Researcher: An arginine on a helix of the target, a papain fold toxin domain-containing protein from Pseudomonadota, is ringed by antibody side chains.

The target sequence: MANSISNVRALAFSVTRKFGLNKCYECAIELRQVLSAAGKKGCILRLKTKGGRGYIVMKDSRFKLPFPTQGDEAIANTGQHFGVYVDGFVFDNVHREGIARGGWLDTFDCDVHSFELTEQDPF

The starting antibody Fv: VH: EVQLVESGGGLVQPGGSLRLSCAASGFTLSSYIMHWVRQAPGKGLEWVASIYALVGDTSYADSVKGRFTISADTSKNTAYLQMNSLRAEDTAVYYCARLLSERESGLGDYFDYWGQGTLVTVSS VL: DIQMTQSPSSLSASVGDRVTITCRASQSIYSGLAWYQQKPGKAPKLLIYSASTLQSGVPSRFSGSRSGTDFTLTISSLQPEDFATYYCQQGSSYPLTFGQGTKVEIK

Here is the predicted structure of the unmutated complex.
Amino acid sequence: MANSISNVRALAFSVTRKFGLNKCYECAIELRQVLSAAGKKGCILRLKTKGGRGYIVMKDSRFKLPFPTQGDEAIANTGQHFGVYVDGFVFDNVHREGIARGGWLDTFDCDVHSFELTEQDPF
Amino acid sequence: EVQLVESGGGLVQPGGSLRLSCAASGFTLSSYIMHWVRQAPGKGLEWVASIYALVGDTSYADSVKGRFTISADTSKNTAYLQMNSLRAEDTAVYYCARLLSERESGLGDYFDYWGQGTLVTVSS
Amino acid sequence: DIQMTQSPSSLSASVGDRVTITCRASQSIYSGLAWYQQKPGKAPKLLIYSASTLQSGVPSRFSGSRSGTDFTLTISSLQPEDFATYYCQQGSSYPLTFGQGTKVEIK
């Protein structure tokens, strides 16, 4: 009988590893379906920029700030990014094995340095 | 120490079937995502299928979906590719490959170990 | 599906030359790219993953870089054992896809 977070992480990874950068919503939808079918409870988290050009990047101390106006350096071009919150962790196509919820928002940046976080689509 | 050994290739007529084996040693197969990648003679590489035996997850390229089945027997530390309804365009060397650990790879799936390959020839 | 366009298809070079091979992704893959070396009759060998990370045991004359969706493999001083075919591979999205290959030949 496997540890519940270890099982969730492995199952989530089987989904998240398949979705490229522009497929974060599709990733979240499939994650929700797969995790719900496995009896897990959670929700989708939506991250939305509070204005600006709608590019979301991974925060990295080696990047020069402010970052970037070009979409090829972004993980999202729509001003939105999606993850799935379950068992204290958030899984998405860029945190494929999950990150603790408290740190998830802090991994992202945008040109206005501000996000709106919404919980939606509970399961 | 890590080894992948493919077997089961050969000559088969169109419409026929073959089962390829990938015997793994030096690691626990079910802890890794295993893949089949093929290379037609004189051509480039094409991903075929993957399996994550720990959770029962499989994926297939569109060109083989419905005809090929990837599976694993964890007690034998072996992955399999059942190939049915074979066509001439399935002629290739078939490689078994192991996914590089995600913790070290960042945002991508890459192959750190490959077997030597097994040739499948589909011809009348 | 993400197409990987690799160039050139082949090149001729002398021992000691600096060799550059490029690969372009049809859409953003961030750093989700690997480079492989394949010699005739052998399986591919991983050289570089995550665009620029050198695999263990690979000589330091090999390097990788990224600019947007353009990726470069560089061999700083070509050695006799480096004559082979090189492939890029995007690992970001399924189906996983490869460039068509670059054959590096002795001049």
């Amino acid at each position: 009988m496997a540890n519940s977070i270890s099982n969730v992480r492995a199952l989530a990874f089987s989904v998240t590893r398949k979705f490229g950068l522009n497929k974060c919503y599709e990733c979240a939808i499939e994650l929700r379906q797969v995790l719900s079918a496995a009896g897990k409870k959670g929700c989708i988290l939506r991250l939305k920029t509070k204005g600006g050009r709608g590019y979301i990047v991974m925060k990295d101390s080696r990047f020069k700030l402010p970052f970037p106006t070009q979409g090829d350096e972004a993980i999202a071009n729509t001003g939105q990014h999606f993850g799935v919150y379950v068992d204290g962790f958030v899984f998405d196509n860029v945190h494929r094995e999950g990150i603790a919820r408290g740190g998830w928002l802090d991994t992202f940046d945008c040109d206005v340095h501000s996000f709106e976080l919404t919980e939606q689509d509970p399961f | 120490e890590v080894q992948l050994v493919e077997s089961g290739g050969g000559l088969v007529q169109p419409g026929g079937s073959l089962r390829l084996s990938c015997a793994a040693s030096g690691f626990t197969l079910s802890s890794y995502i295993m893949h089949w990648v093929r290379q037609a003679p004189g051509k480039g590489l094409e991903w075929v299928a993957s399996i994550y035996a720990l959770v029962g997850d499989t994926s297939y390229a569109d060109s083989v979906k419905g005809r090929f089945t990837i599976s694993a027997d964890t007690s034998k530390n072996t992955a399999y590719l059942q190939m049915n309804s074979l066509r001439a365009e399935d002629t290739a060397v078939y490689y078994c490959a192991r996914l590089l650990s995600e913790r070290e790879s960042g945002l991508g799936d890459y192959f750190d170990y490959w077997g030597q390959g097994t040739l499948v020839t589909v011809s009348s | 599906d993400i197409q990987m366009t690799q160039s050139p298809s082949s090149l001729s070079a002398s021992v000691g030359d600096r060799v550059t091979i490029t690969c372009r992704a049809s859409q953003s893959i961030y750093s989700g790219l690997a480079w492989y070396q394949q010699k005739p009759g052998k399986a591919p060998k991983l050289l570089i993953y995550s665009a620029s990370t050198l695999q263990s045991g690979v000589p330091s004359r090999f390097s990788g870089s990224r600019s947007g969706t353009d990726f470069t493999l560089t061999i700083s001083s070509l050695q006799p054992e480096d004559f082979a075919t090189y492939y890029c591979q995007q690992g970001s999205s399924y189906p996983l896809t490869f460039g068509q290959g670059t054959k590096v030949e002795i001049k």

Numbering runs sequentially along each chain. What surrounds that arginine?

Modeller: It is target R17, which forms salt bridges with heavy-chain D57 and D109 and hydrogen bonds with heavy-chain S50 and light-chain Y94. The structures and binding changes here are all computed predictions, not observations.

Researcher: What happens with heavy-chain L54T and light-chain G91S?

Modeller: Predicted affinity falls sharply. The original residues only graze target A10 and R96, respectively, and the variant has no reliable pose, so the contacts offer no explanation.

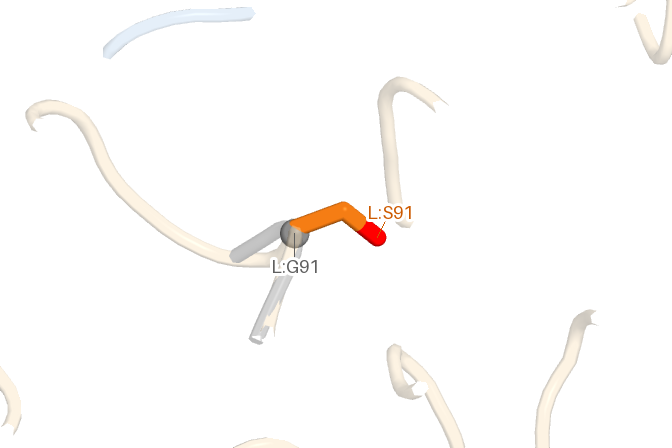
Light-chain G91S, with the old side chain gray and the new orange; target residues, blue in close-ups, are too distant to appear here. The close-ups each come from a single predicted structure, whose polar contacts are dashed; the discussion ignores those that don't recur across predictions.

Researcher: And heavy-chain T58R with light-chain Y94Q?

Modeller: This ranks higher, becoming the best design so far. Q94 gives up tyrosine's contacts with target R17 but keeps the packing and backbone hydrogen bond with K18. Heavy-chain position 58 remains peripheral, while light-chain S93 gains a hydrogen bond to target G20. A slimmer residue at 94 may let the loop settle, though neither change is isolated.

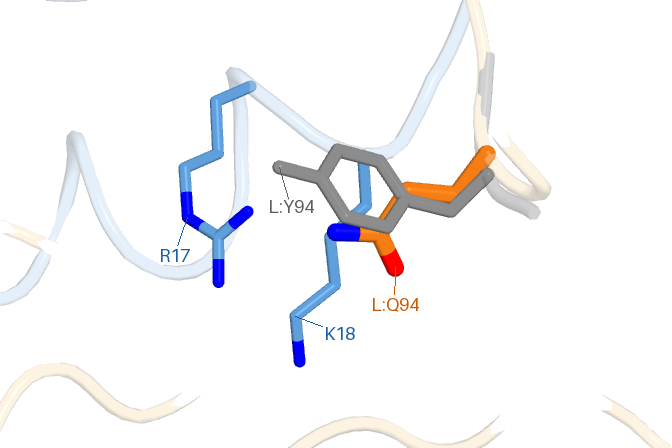
Light-chain Y94Q beside target R17 and K18.

Researcher: What about heavy-chain V55M and L107I, plus light-chain S28T?

Modeller: The calculation disfavors them. M55 extends valine's packing on target A10 and L11 to S14, I107 trades target V94 for F63, and T28 adds L21 while still bonding to D72. Heavy-chain D57, however, now lies near target E30, and repulsion may outweigh the extra packing.

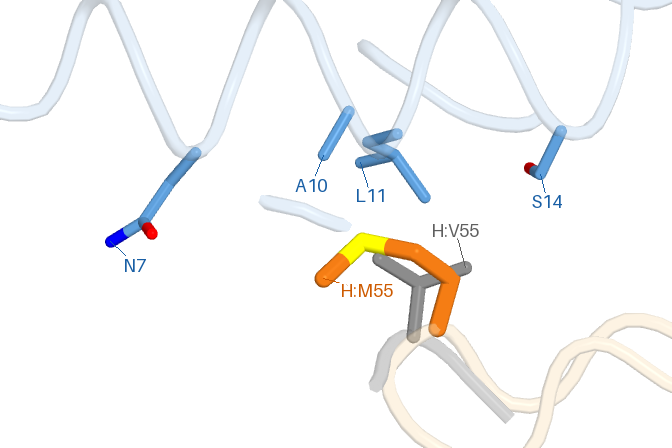
Heavy-chain V55M with target N7, A10, L11 and S14.

Researcher: How do light-chain S92T and S93G fare?

Modeller: Predicted affinity rises, and both are carried forward. T92 retains the backbone hydrogen bond to target R96 and adds packing on L21, plausibly through its extra methyl group. G93 loses serine's bond to target G20, but glycine's flexibility may help this CDR-L3 loop fit.

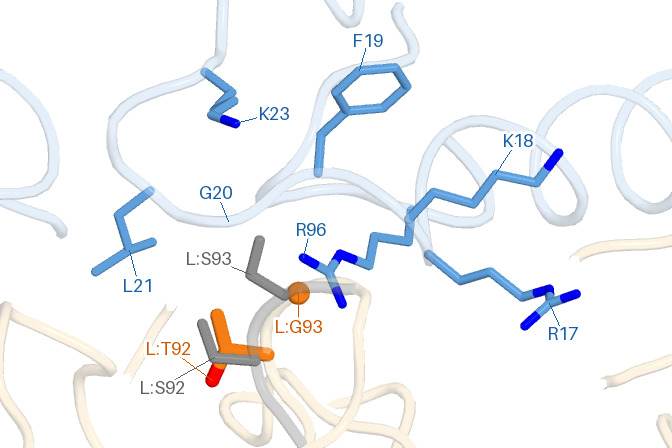
Light-chain S92T and S93G with target R17 through L21, K23 and R96.

Researcher: Suppose light-chain Q94Y restores the tyrosine, alongside heavy-chain R103S?

Modeller: That step ranks lower than the best design so far. Y94 regains target R17 but loses the backbone bond to K18, while S103 drops arginine's faint contact with target E97. Either change could be responsible.

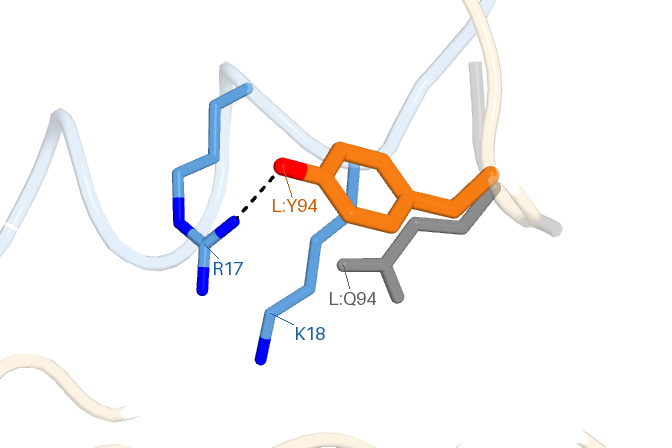
Light-chain Q94Y near target R17 and K18.

Researcher: And heavy-chain S31D and E102Y with light-chain T92N?

Modeller: They are predicted to be neutral and are not kept. Heavy-chain position 31 stays off the target, while Y102 packs on target F13 and E97, where glutamate had no steady contact. N92 exchanges packing on target L21 for a hydrogen bond to its backbone.

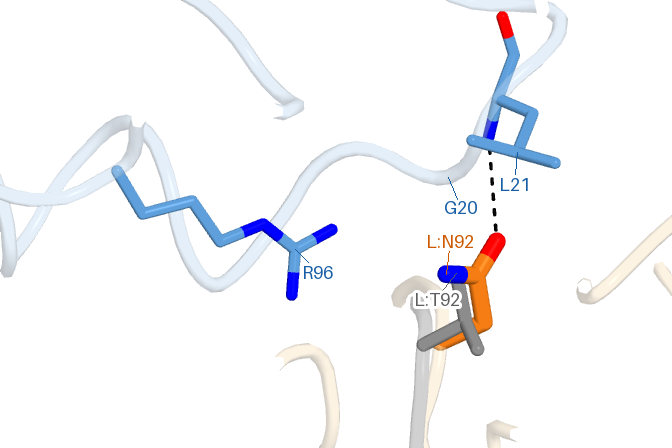
Light-chain T92N with target G20, L21 and R96.

Researcher: What do light-chain Y30F and T92I do?

Modeller: The ranking hardly moves, so T92 and Y30 stay. In CDR-L1, Y30 packs on target L21 and M58, whereas F30 lies against L21, F63 and E73 through I75. I92 keeps the backbone bond to target R96 but loses L21. The tyrosine hydroxyl seems dispensable here.

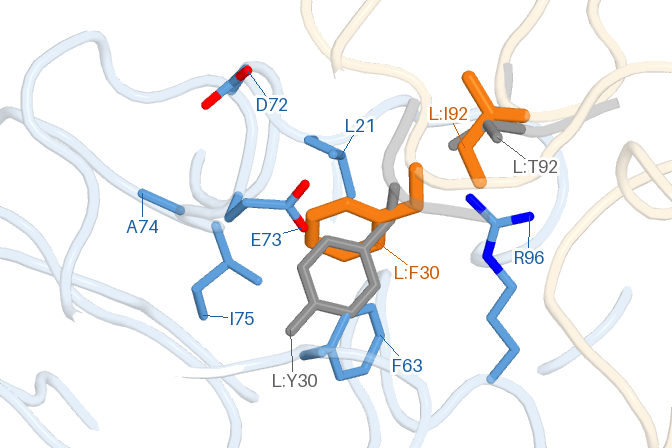
Light-chain Y30F and T92I among target L21, F63, D72 through I75 and R96.

Researcher: How about heavy-chain D57L and D109Y, with light-chain T92S?

Modeller: These are computed to be strongly unfavorable, with no dependable pose. D57 bridged to target R17 and K18, D109 to R17, and T92 packed on L21. Removing both carboxylates probably leaves those positive charges without partners.

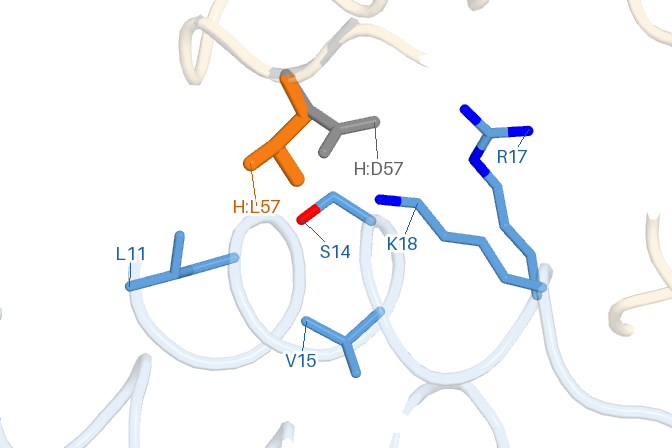
Heavy-chain D57L laid onto the earlier design's pose, with target L11, S14, V15, R17 and K18.

Researcher: And heavy-chain R103Q with light-chain T92D?

Modeller: Predicted affinity holds about level, and neither is adopted. Q103, like arginine, only brushes target E97. D92 packs on target G20 and bonds to the L21 backbone, but heavy-chain D109 loses its bridge to target R17 and Y52 its packing on A10. Gains and losses may cancel.

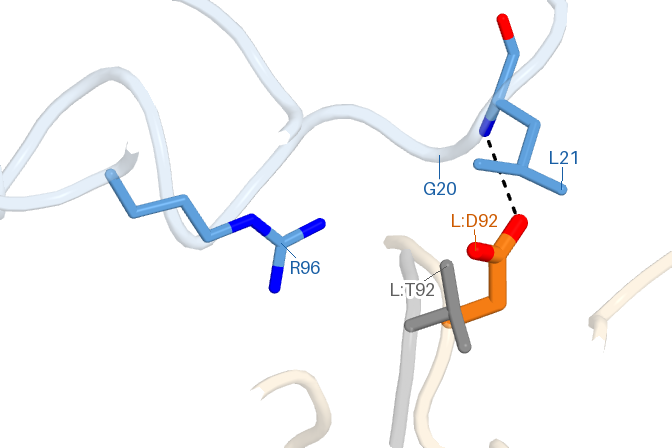
Light-chain T92D beside target G20, L21 and R96.

Researcher: What of heavy-chain D57L and R103E with light-chain Q94Y?

Modeller: The design ranks far lower, and no pose is trustworthy. D109 remains this time, but leucine cannot replace D57's salt bridges to target R17 and K18. That is a likely cause, though the companion changes may contribute.

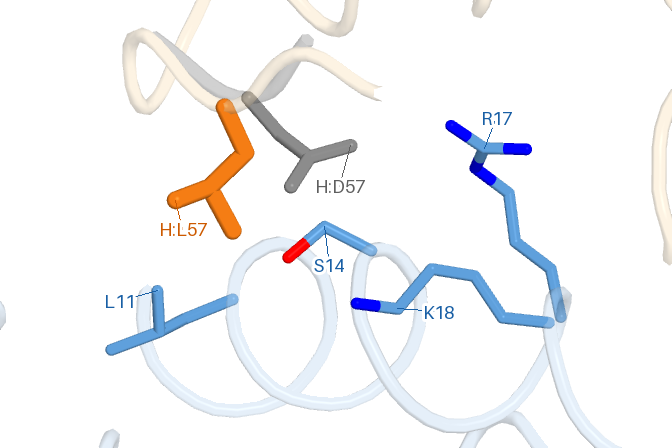
Heavy-chain D57L with target L11, S14, R17 and K18.

Researcher: And heavy-chain D57F and R103S with light-chain Q94Y?

Modeller: The combination is predicted to be severely deleterious, leaving the pose uncertain. R103S and Q94Y alone cost less and kept a pose, which implicates D57F. An uncharged ring seems a poor substitute for aspartate beside the target's arginine and lysine.

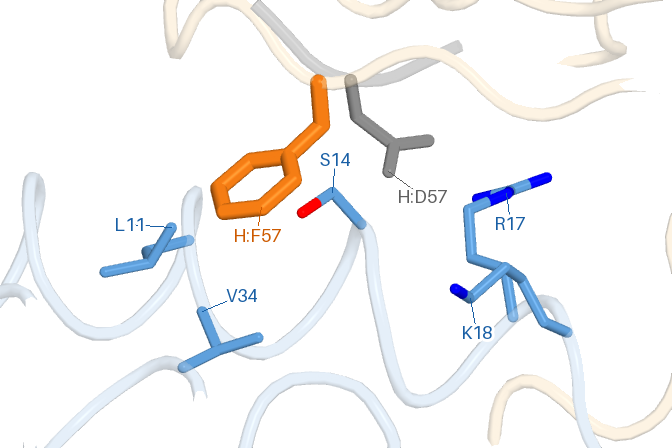
Heavy-chain D57F with target L11, S14, R17, K18 and V34.

Researcher: What happens with heavy-chain Y52I and light-chain Y30Q?

Modeller: Predicted affinity falls steeply, and the complex cannot be placed with confidence. Y52 covered target A10, and Y30 covered L21 and M58. Those nonpolar surfaces may need broad aromatic rings, but the two losses cannot be separated.

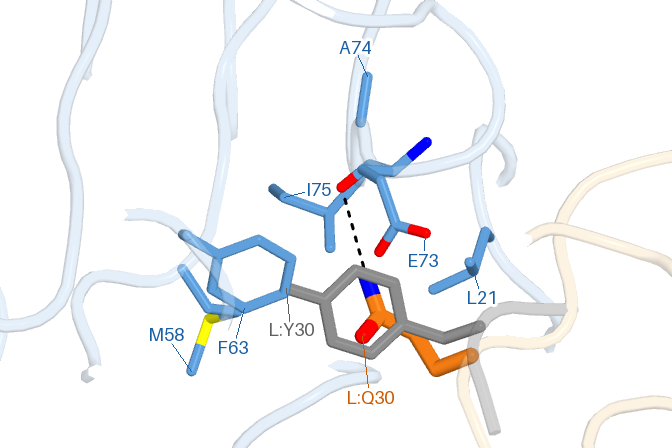
Light-chain Y30Q with target L21, M58, F63, E73, A74 and I75.

Researcher: How about heavy-chain G106Y with light-chain S31N and T92N?

Modeller: The calculation favors them, making this the best design so far. Y106 and N31 newly graze target R96 and R62, respectively. N92 replaces threonine's packing on target L21 with a bond to its backbone, packs on G20 and keeps the R96 bond. Its amide seems suited to exposed backbone, but T92N also appeared in a neutral step, so the credit belongs to the combination.

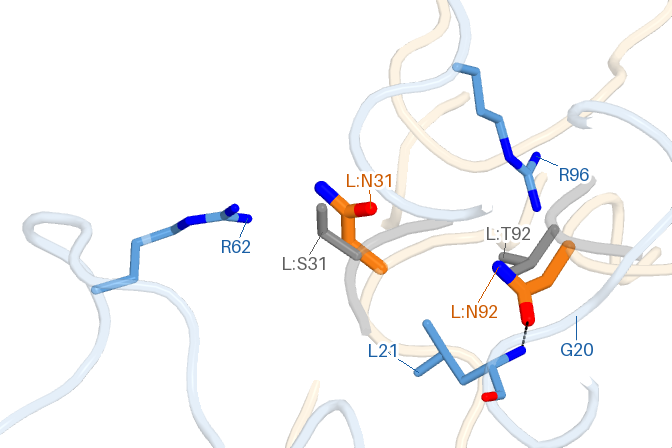
Light-chain T92N and S31N with target G20, L21, R62 and R96.

Researcher: And heavy-chain E102Y with light-chain Q94Y?

Modeller: This is computed to be unfavorable. Position 102 makes no steady contact either way. Y94 adds a hydrogen bond and packing with target R17 and this time retains the K18 backbone bond, so the contacts do not explain the decline.

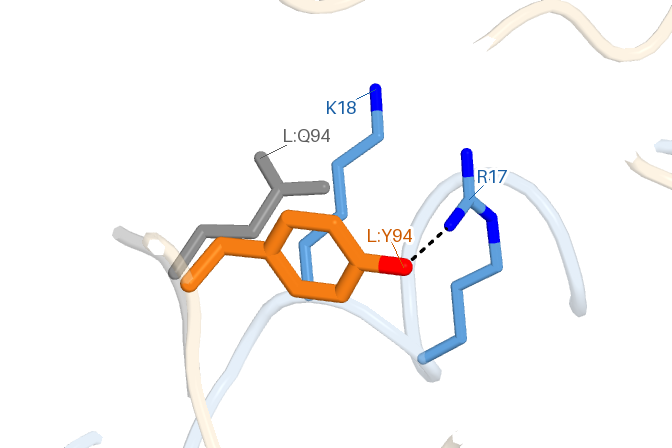
Light-chain Q94Y alongside target R17 and K18.

Researcher: What about light-chain G91Q and Q94E?

Modeller: They rank much lower. Q91, like glycine, scarcely reaches target R96. E94 keeps the contacts with target K18 and gains a salt bridge to R17, but heavy-chain D109 loses its own, and L107 leaves target V94. The acids may compete for R17, or position 91 may lack room for a side chain.

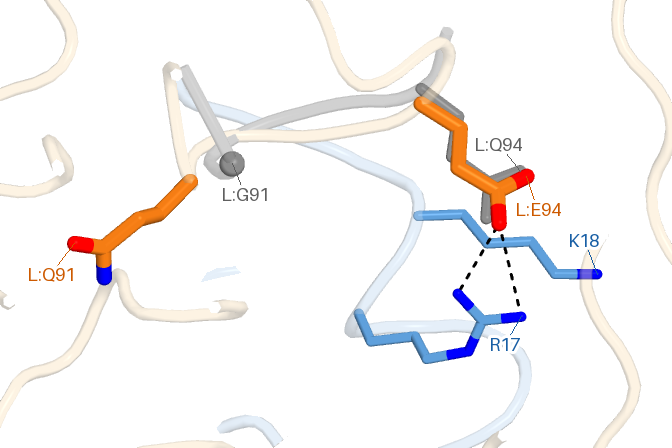
Light-chain Q94E and G91Q with target R17 and K18.

Researcher: Which design is best overall?

Modeller: The one carrying heavy-chain T58R and G106Y with light-chain S31N, S92N, S93G and Y94Q. It ranks far higher than the start, with a confidently predicted interface.

Its sequence: VH: EVQLVESGGGLVQPGGSLRLSCAASGFTLSSYIMHWVRQAPGKGLEWVASIYALVGDRSYADSVKGRFTISADTSKNTAYLQMNSLRAEDTAVYYCARLLSERESYLGDYFDYWGQGTLVTVSS VL: DIQMTQSPSSLSASVGDRVTITCRASQSIYNGLAWYQQKPGKAPKLLIYSASTLQSGVPSRFSGSRSGTDFTLTISSLQPEDFATYYCQQGNGQPLTFGQGTKVEIK

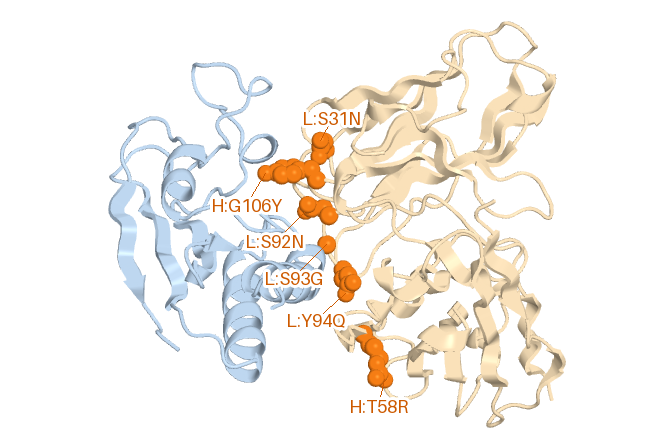
The final complex, target pale blue and antibody pale orange, with side chains that differ from the start as orange spheres.

Researcher: What does this target want from a binder?

Modeller: The predictions favor acidic partners for target R17 and K18, above all heavy-chain D57, supported by D109 and the hydroxyl of S50. Heavy-chain I33, Y52 and V55 supply nonpolar cover along the helix at target A10, L11 and F13, while L107 covers target V94.

On the light chain, they favor an aromatic ring at 30 near target F63, S28 bonding to target D72, and R66 pairing with target E73. CDR-L3 does best with asparagine at 92 against the target's backbone, glycine at 93 and glutamine at 94 beside target K18.

The clearest thing to avoid is a hydrophobic residue at heavy-chain 57. Replacing light-chain G91, putting tyrosine or glutamate at light-chain 94, and removing the rings at both heavy-chain 52 and light-chain 30 also look risky, although each comes with other changes or as a pair.